# Designing an antibody Fv against a dienelactone hydrolase domain-containing protein

The target is a dienelactone hydrolase domain-containing protein from Betaproteobacteria.

Target sequence: MIEKEVAIPTKYGTQPAFAVCPSEPGMYAPVILFMDAPGIREELRNMARRIARAGYYCLLPDLYYRLGTLRFDVPRRNEAMSVLIRGAMAACRTPMCSTTRTACWVFWMRRSKRRPALSAQSAIA

Starting heavy chain (HC) and light chain (LC), each numbered sequentially: VH: DVQLQESGPGLVKPSQSLSLTCTVTGYSDTDDYLWNWIRQFPGNELEWMGYILDEDDIVYNPSLKSRISITRDTSKNQFFLQLNPVTTEDTATYYCARTDFGYAGLDYWGQGTLVTVSA VL: DIKMTQSPSLMSASPGEKVTMTCSASSSIRYLYWYQQKPRSSPKPWIYLTSNLASGVPARFSGSGSGTSYSLTISSMEAEDAATYYCQQWYTSPMTFGAGTKLEIK

In silico complex, binder last:
Amino acid sequence: MIEKEVAIPTKYGTQPAFAVCPSEPGMYAPVILFMDAPGIREELRNMARRIARAGYYCLLPDLYYRLGTLRFDVPRRNEAMSVLIRGAMAACRTPMCSTTRTACWVFWMRRSKRRPALSAQSAIA
Amino acid sequence: DVQLQESGPGLVKPSQSLSLTCTVTGYSDTDDYLWNWIRQFPGNELEWMGYILDEDDIVYNPSLKSRISITRDTSKNQFFLQLNPVTTEDTATYYCARTDFGYAGLDYWGQGTLVTVSA
Amino acid sequence: DIKMTQSPSLMSASPGEKVTMTCSASSSIRYLYWYQQKPRSSPKPWIYLTSNLASGVPARFSGSGSGTSYSLTISSMEAEDAATYYCQQWYTSPMTFGAGTKLEIK
């Protein structure tokens, strides 16, 4: 598997995302895995990996990126954490958390699916 | 490979309009990148002015928002800057540059064109 | 807007010396970019995403940092490294640049 952290341009700044695809050269259809209310965590990265093993180029964007780096320790969830998760989710229903650049995401995925996931990194490196 | 070239008048009078063209040549699918204008003042300070993806996706630096327009002609692989009105403080070298998706860096820059605003 | 402050504004180094320059952000950011500019030339991408070298950049260069504090290091100065280096953020729009560090060979 080829995995990397990417930075997606948006009108608000850059959005971090986890990208994963199979190692074999080929064309892989793009898939966007949207996070649930607790947000980015290893469980979601594992889901993205399973999608990629099925023959897809999977992108997992951080929809909370405009709030900073927001990470919840879900196994230790309590009422205070639940309040914060609900607040973050409410903020996400605005343009602040949405991925406003469908063309940017499709562009990135098309370039990656023409070559293995290293093509953009190889051009920079 | 991709090349960017700025063109336009090098001298503009105060209170008038500055208009520049960026021409993109070489291999490129120009619909797949963000196209930026950046300027460098005589003291070497850099300022990002804005970018265009397409007619519906244009973002300006708020410091310029009342004065700036960025447009694009995909049939000619060109994009354009208008700044109106200008003052002597707009004297700078103007660059066009491409934003790389995935890493969000400015991966190709034009050579730059000096624009002097003088009475 | 996030203000980027580079230090020092001017420095000199002899061949073989270790060089370190810094870039501070007025608030925490996630990624930093560096550009090299030589006289009469446009800026060139140099380091992206804080620590990754752009294509063609010699391995003697490195980038590091997090939060508000970032640095560019040259492990052993070469004459060709004399240039002005700019840092840049796009954690939050608008993109902003530092004022640059001019590095001279001595």
């Amino acid at each position: 598997m080829i995995e990397k952290e990417v930075a997606i341009p948006t009108k608000y700044g850059t959005q971090p995302a986890f990208a994963v695809c199979p190692s074999e050269p080929g064309m892989y259809a793009p898939v966007i895995l949207f996070m649930d209310a607790p947000g980015i965590r290893e469980e979601l990265r594992n889901m993205a990996r399973r999608i990629a093993r099925a023959g897809y180029y999977c992108l997992l964007p951080d929809l909370y990126y405009r709030l900073g780096t927001l990470r919840f320790d879900v196994p230790r969830r309590n009422e205070a954490m639940s309040v914060l998760i609900r607040g973050a989710m409410a903020a996400c229903r605005t343009p602040m958390c949405s991925t406003t650049r469908t063309a940017c995401w499709v562009f990135w995925m098309r370039r990656s699916k023409r070559r293995p996931a290293l093509s953009a990194q190889s051009a920079i490196a | 490979d991709v090349q960017l070239q700025e063109s336009g008048p090098g001298l503009v009078k105060p209170s008038q309009s500055l208009s520049l063209t960026c021409t993109v040549t070489g291999y490129s699918d120009t619909d797949d990148y963000l196209w930026n204008w950046i300027r460098q003042f005589p003291g070497n300070e850099l300022e990002w002015m804005g970018y265009i993806l397409d007619e519906d996706d244009i973002v300006y630096n708020p410091s310029l928002k009342s004065r700036i327009s960025i447009t694009r002609d995909t049939s000619k692989n060109q994009f354009f800057l208008q700044l109106n009105p200008v003052t002597t403080e707009d004297t700078a070298t103007y660059y066009c540059a491409r934003t790389d998706f995935g890493y969000a860096g400015l991966d190709y820059w034009g050579q730059g064109t000096l624009v002097t605003v003088s009475a | 807007d996030i203000k980027m402050t580079q230090s020092p504004s001017l420095m000199s180094a002899s061949p073989g010396e270790k060089v370190t320059m810094t870039c501070s952000a007025s608030s925490s950011i996630r990624y930093l970019y560096w550009y090299q500019q030589k006289p009469r030339s446009s800026p060139k991408p140099w380091i992206y995403l804080t620590s990754n070298l752009a294509s063609g950049v010699p391995a003697r260069f490195s980038g590091s940092g997090s939060g508000t504090s970032y640095s560019l290091t040259i492990s052993s100065m070469e004459a060709e490294d004399a240039a002005t280096y700019y840092c840049q953020q796009w954690y939050t729009s608008p993109m902003t640049f530092g004022a640059g560090t001019k590095l001279e060979i001595k």

Every structure and binding outcome here comes from computation rather than experiment.

## Candidate 1: HC Y33I+D57F+I58L + LC R30Y

In the starting design, our first parent, HC Y33 hydrogen-bonds to target R111, while HC D57 and I58 lack steady contacts. LC R30 rests on target P16, near the like-charged R71.

The changes are predicted to impair binding and are dropped. In a shifted pose, HC F57 reaches target K11 and A103, and LC Y30 hydrogen-bonds to target G68 and T69. HC I33 loses target R111, however, and LC S93 loses two hydrogen bonds to the target backbone, which may outweigh the gains.

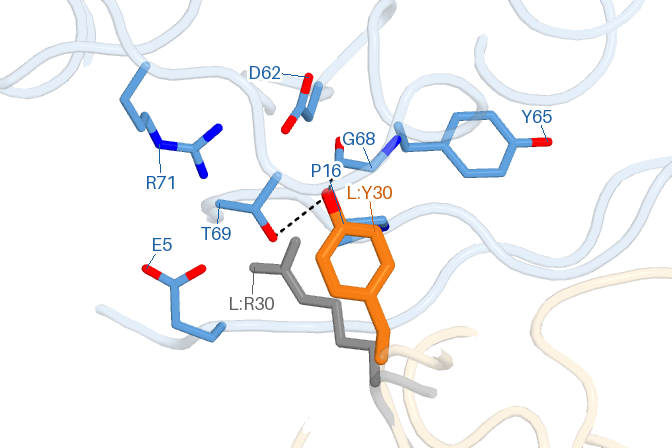
LC R30Y near target P16, Y65, T69 and R71, with the old side chain gray, the new one orange and target residues blue. Each close-up shows one of several predicted models, with close polar atoms joined by dashes; the text follows the consensus of the predictions, so the two can differ.

## Candidate 2: HC Y33I+F101Y

The replacement of HC Y33, partner of target R111, now comes with a hydroxyl added to HC F101, which lies against target P9 and F107.

The predicted effect is strongly negative, so the parent stays. No reliable pose emerges, leaving no contacts to explain the loss.

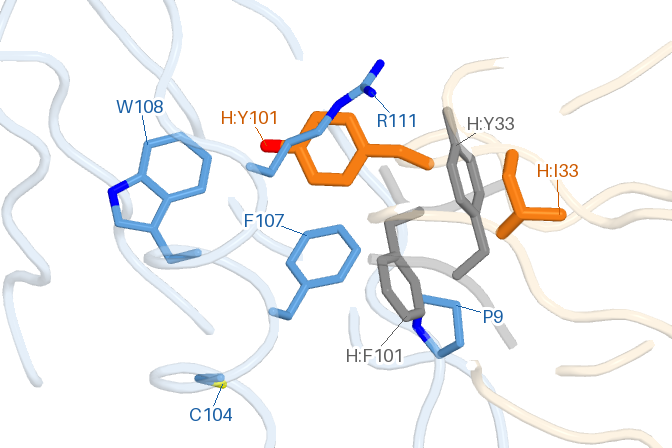
HC Y33I+F101Y with target P9, F107 and R111.

## Candidate 3: HC D32M+Y51E+F101Y+G102N

HC D32 forms a salt bridge with target R110, and HC Y51 grazes target T10 and K11. HC F101 covers target P9 and F107, while HC G102 shares a backbone hydrogen bond with target A7.

This candidate comes out far behind in the prediction. Its placement is too uncertain to blame any one change.

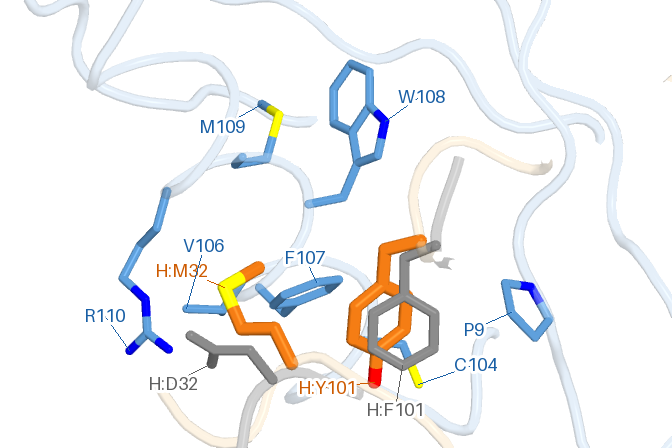
HC D32M+F101Y near target P9, F107 and R110, with the candidate laid onto the parent's pose.

## Candidate 4: HC L34W+F101V

One side chain grows and another shrinks. HC L34 and F101 both touch target P9, and the latter also meets target F107.

The pair is predicted to be neutral and is not kept. The pose shifts, with HC W34 covering target P9 and F107 and HC V101 meeting target V6 and F107. This hydrophobic patch seems to accept bulk from either binder position.

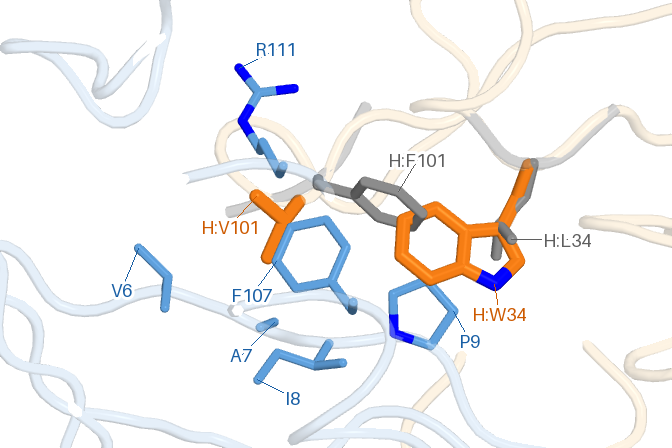
HC L34W+F101V near target V6, P9 and F107, with the parent laid onto the new pose.

## Candidate 5: HC D32Y+Y51G

Tyrosine replaces HC D32, the acid paired with target R110. HC Y51, at the fringe of target T10 and K11, loses its side chain.

These changes are predicted to be damaging, and the parent stands. The binder moves, and HC Y32 touches target V106 with no salt bridge. HC L34 leaves target P9 and LC S93 loses its bond to target G13, so the cost may extend beyond the changed sites.

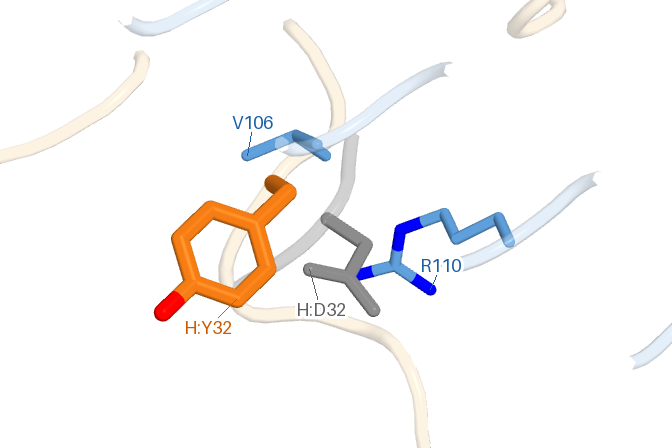
HC D32Y near target V106 and R110, with the parent superimposed on the new pose.

## Candidate 6: LC Y31W+Y48D

Two tyrosines are replaced: LC Y31, which sits on target A7, and the framework residue LC Y48, which meets target I124.

The combination is predicted to be tolerated, without displacing the parent. In an altered pose, LC W31 spreads over target E5, V6, A7, T14 and P16 and hydrogen-bonds to T14. LC D48 has no steady contact, so gain and loss may cancel.

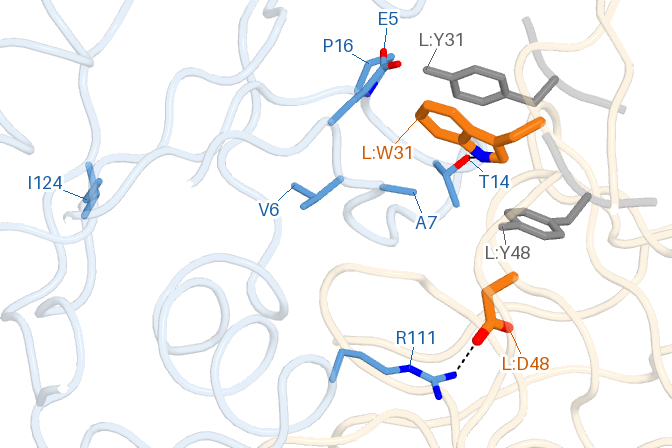
LC Y31W+Y48D with target A7, T14, P16 and I124.

## Candidate 7: HC Y33F + LC Y91L

HC Y33, hydrogen-bonded to target R111, loses its hydroxyl. Leucine replaces LC Y91, which brushes target Y12 through T14, Y65, G68 and T69.

Binding is predicted to be severely impaired, and neither change is retained. The complex cannot be modelled with confidence. Losing the HC hydroxyl could matter, but its effect is not isolated.

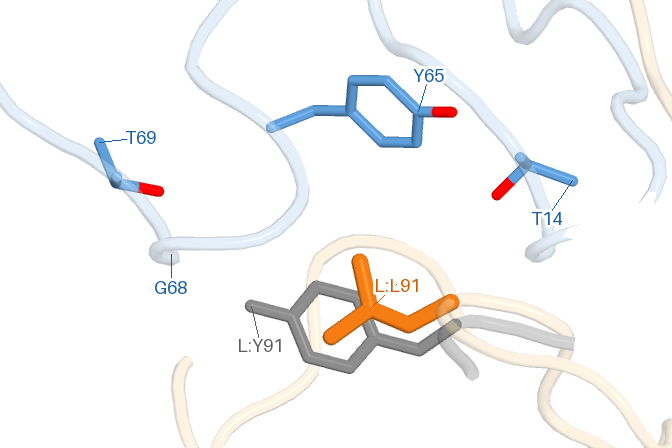
LC Y91L beside target T14, Y65, G68 and T69.

## Candidate 8: HC F101Y + LC W90F

Both positions stay aromatic. HC F101 contacts target P9 and F107, while LC W90 lies across target P9, G13 and T14 and bonds to T14 through its backbone.

The candidate falls behind the parent in the prediction. HC Y101 keeps the old contacts and adds target V106. LC F90 retains the backbone bonds but stops packing against target T14, and LC S93 loses its bond to target G13. The smaller ring may fill this site less well.

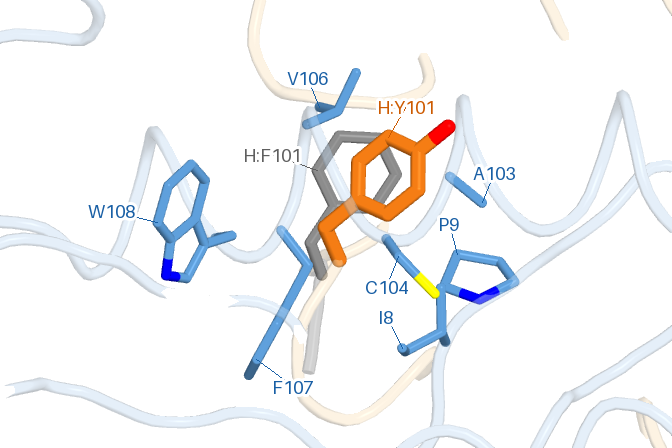
HC F101Y among target P9, V106 and F107.

## Candidate 9: HC D32Y+Y103I + LC Y31T+S93I

HC D32 pairs with target R110, HC Y103 touches target I124, and LC Y31 touches target A7. LC S93 hydrogen-bonds to the target backbone at K11, Y12 and G13.

The predicted effect is neutral, so the parent is unchanged. LC I93, lacking a hydroxyl, keeps just one of those bonds, to target Y12. HC I103 and LC T31 make little or no contact. In the shifted pose, HC Y32 meets target A103, C104 and F107, perhaps compensating.

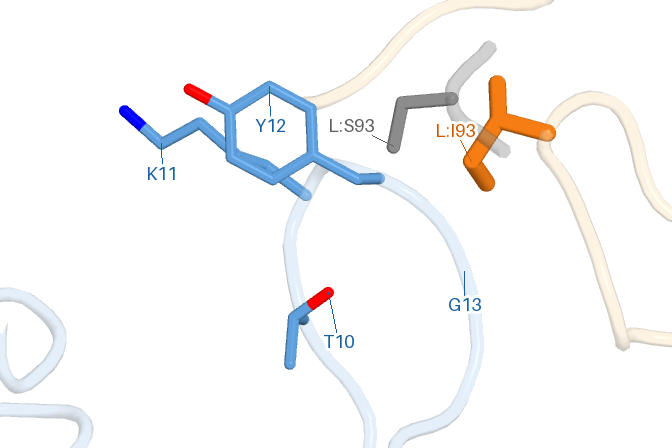
LC S93I beside target K11, Y12 and G13.

## Candidate 10: HC L53I+D57L + LC Y31G+T92Y

Neither HC L53 nor HC D57 has a steady partner. LC Y31 rests on target A7, and LC T92 skims target Y12 and G13.

The set is predicted to be highly deleterious and is discarded. Without a dependable pose, the contacts cannot say why.

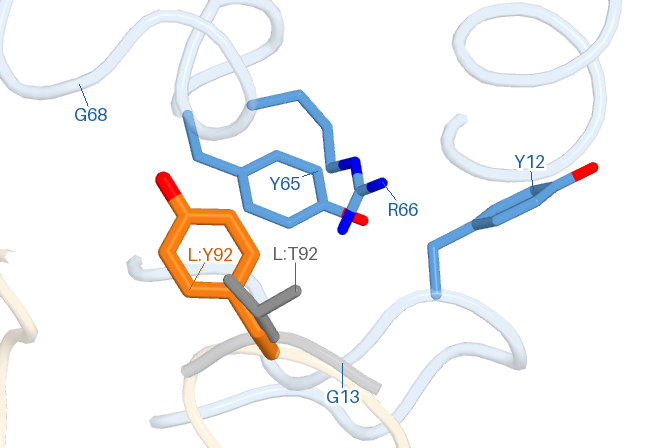
LC T92Y near target Y12, G13 and Y65.

## Candidate 11: HC D32F+Y33Q+D57W+G102F

HC D32 and Y33 engage target R110 and R111, respectively. HC D57 has no steady contact, and HC G102 bonds to the backbone of target A7.

The parent comes out ahead in the prediction. The candidate's pose shifts, with HC W57 touching target T10, K11, T102, A103 and V106, and HC F102 adding target V6, F107 and R111. Apparently this extra packing does not repay the lost polar bonds to the two arginines.

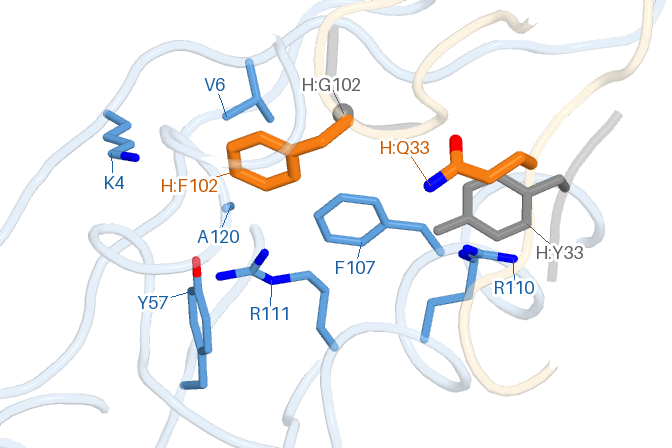
HC Y33Q+G102F with target V6, F107, R110 and R111.

## Candidate 12: HC F101M+G102E

Methionine replaces HC F101, which contacts target P9 and F107. Glutamate replaces HC G102, whose only contact is its backbone bond to target A7.

The pair is predicted to improve binding, and this candidate becomes the parent. HC M101 preserves the packing, and HC T99 joins it on target P9. HC E102 keeps the backbone bond, touches target V6 and F107, and forms salt bridges with target K4 and R111. Charge pairing is a plausible cause, although neither change is tested alone.

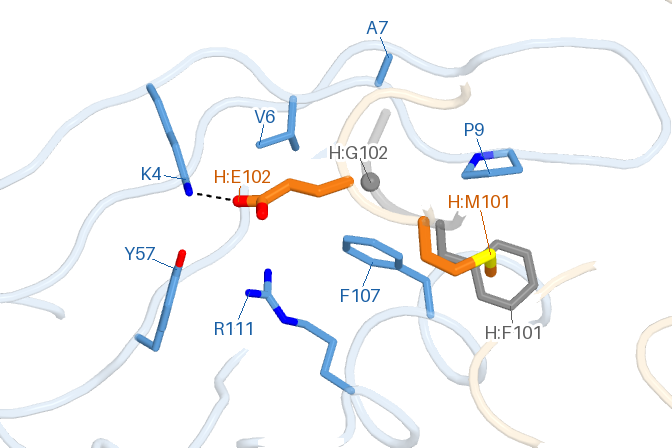
HC F101M+G102E with target K4, A7, P9, F107 and R111.

## Candidate 13: HC D54S + LC R30K+L32V+Y91T

In the new parent, HC D54 forms a salt bridge with target R110. LC R30 touches target P16 and hydrogen-bonds to T69. LC L32 has no steady contact, and LC Y91 only grazes the target around G13 and G68.

The changes are predicted to be advantageous, and all four pass into the parent. The contacts do not explain the gain. HC S54 gives up the salt bridge, LC V32 and T91 contribute little contact, and LC K30 keeps the old partners while lying near the like-charged target R71.

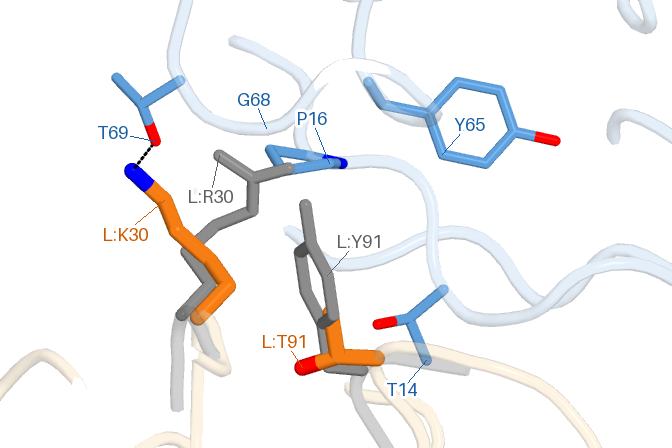
LC R30K+Y91T near target T14, P16, Y65 and T69.

## Candidate 14: HC D31S + LC Y31Q

HC D31 now has no steady partner, while LC Y31 lies against target A7 and P16.

Both changes together are predicted to be tolerated, but are not adopted. LC Q31 exchanges ring packing for a hydrogen bond to target T14, possibly an even trade. HC S31 merely brushes target R110.

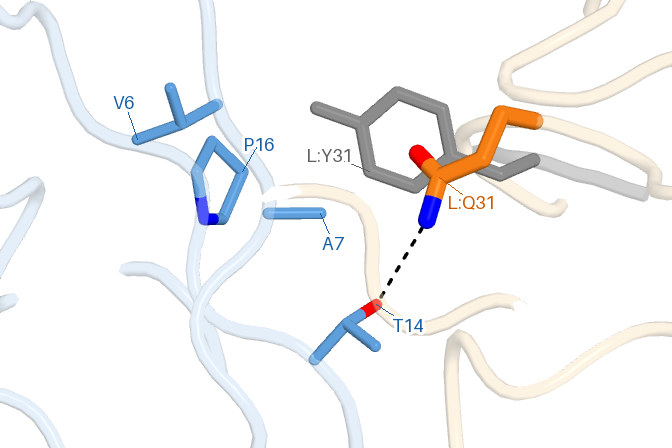
LC Y31Q with target A7, T14 and P16.

## Candidate 15: HC D29E+D32E

Two acidic side chains each lengthen by one carbon. Neither HC D29 nor HC D32 steadily contacts the target in this parent.

The candidate comes out level in the prediction, and the parent stays. The glutamates also find no partners, which probably accounts for the indifference.

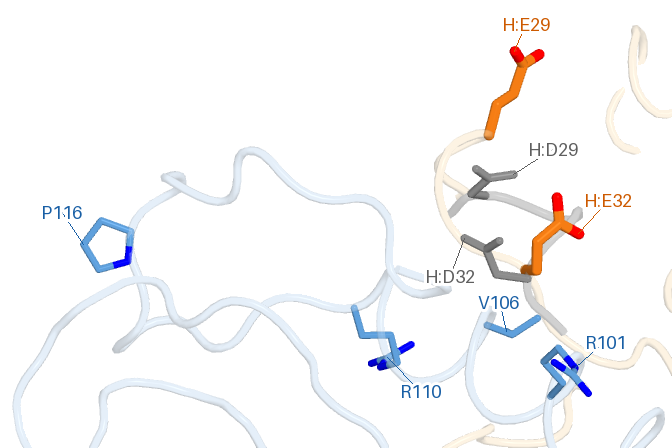
HC D29E+D32E with target R101, V106 and R110.

## Candidate 16: HC D32G+M101L+E102G + LC W90F

HC D32 is unengaged, and HC M101 touches target P9. HC E102 pairs with target K4, touches V6 and bonds to A7. LC W90 covers target P9, G13 and T14.

The predicted effect is negative, and the changes are dropped. HC L101 still reaches target P9, but HC G102 retains only the backbone bond. As in candidate 8, LC F90 loses packing on target T14, and LC S93 its bond to target G13. Both the missing charge and the smaller ring may contribute.

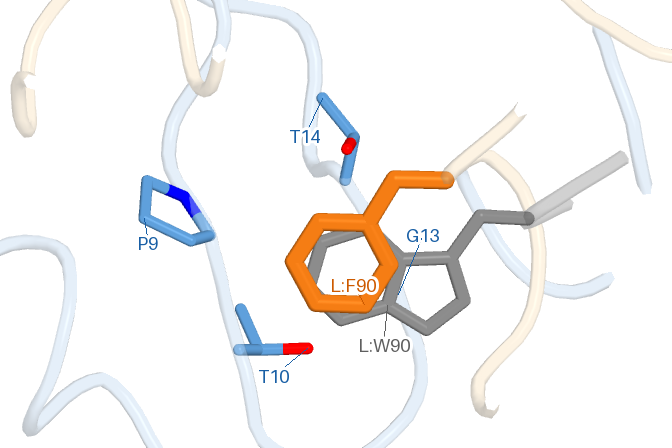
LC W90F against target P9, G13 and T14.

## Candidate 17: LC Y31F+Y33Q

LC Y31, resting on target A7 and P16, loses its hydroxyl. Glutamine replaces LC Y33, which lightly touches target A7 and T14.

This pair is predicted to be deleterious and is not kept. LC F31 meets target A7 and T14, while LC Q33 has no steady contact. HC T99 and Y103 lose packing, and LC K30 its bond to target T69, suggesting that the tyrosines help position neighbouring loops.

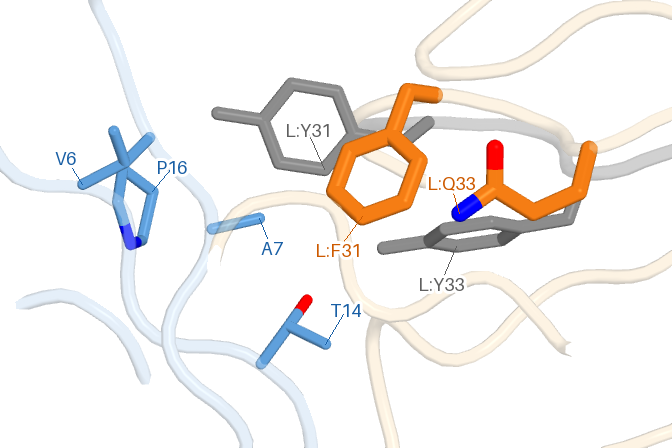
LC Y31F+Y33Q near target A7, T14 and P16.

## The resulting design

Candidate 13 is the best overall, carrying HC D54S+F101M+G102E + LC R30K+L32V+Y91T. It comes out far ahead of the start in the prediction, with moderate confidence in its modelled interface.

Final sequences: VH: DVQLQESGPGLVKPSQSLSLTCTVTGYSDTDDYLWNWIRQFPGNELEWMGYILSEDDIVYNPSLKSRISITRDTSKNQFFLQLNPVTTEDTATYYCARTDMEYAGLDYWGQGTLVTVSA VL: DIKMTQSPSLMSASPGEKVTMTCSASSSIKYVYWYQQKPRSSPKPWIYLTSNLASGVPARFSGSGSGTSYSLTISSMEAEDAATYYCQQWTTSPMTFGAGTKLEIK

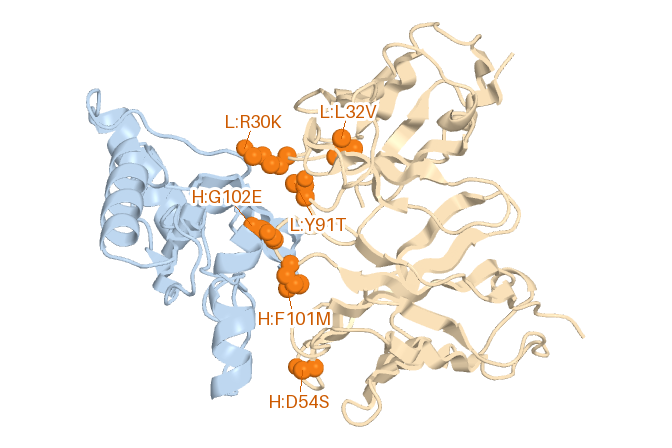
The final complex, with the target pale blue, the binder pale orange and side chains that differ from the start as orange spheres.

## What this target wants from a binder

The predictions favor a binder that follows the target from K4 to P16. Backbone hydrogen bonds anchor it, joining HC E102 to target A7, LC W90 to target T14, and LC S93 to target Y12.

Around target P9, they favor nonpolar packing, supplied by HC L34, T99, M101 and A104 and LC W90. HC position 101 need not be aromatic. Methionine there does well alongside an acid at HC 102, which reaches target K4, as does HC Y103. The acid's bridge to target R111 is less consistent, and the final design does without a salt bridge to target R110.

A small hydroxyl side chain at LC 93 suits the target's K11 to G13 loop, although isoleucine is tolerated in one combination. LC 31 appears permissive, with tryptophan, threonine and glutamine all occurring in neutral candidates.

The predictions argue against shrinking LC W90, replacing HC Y33 or placing tyrosine at HC 101. Every candidate that does so falls behind, though always with other changes present. The same holds for hydrophobic residues at HC 57, even where they add contacts, so touching more of this target does not by itself improve predicted binding.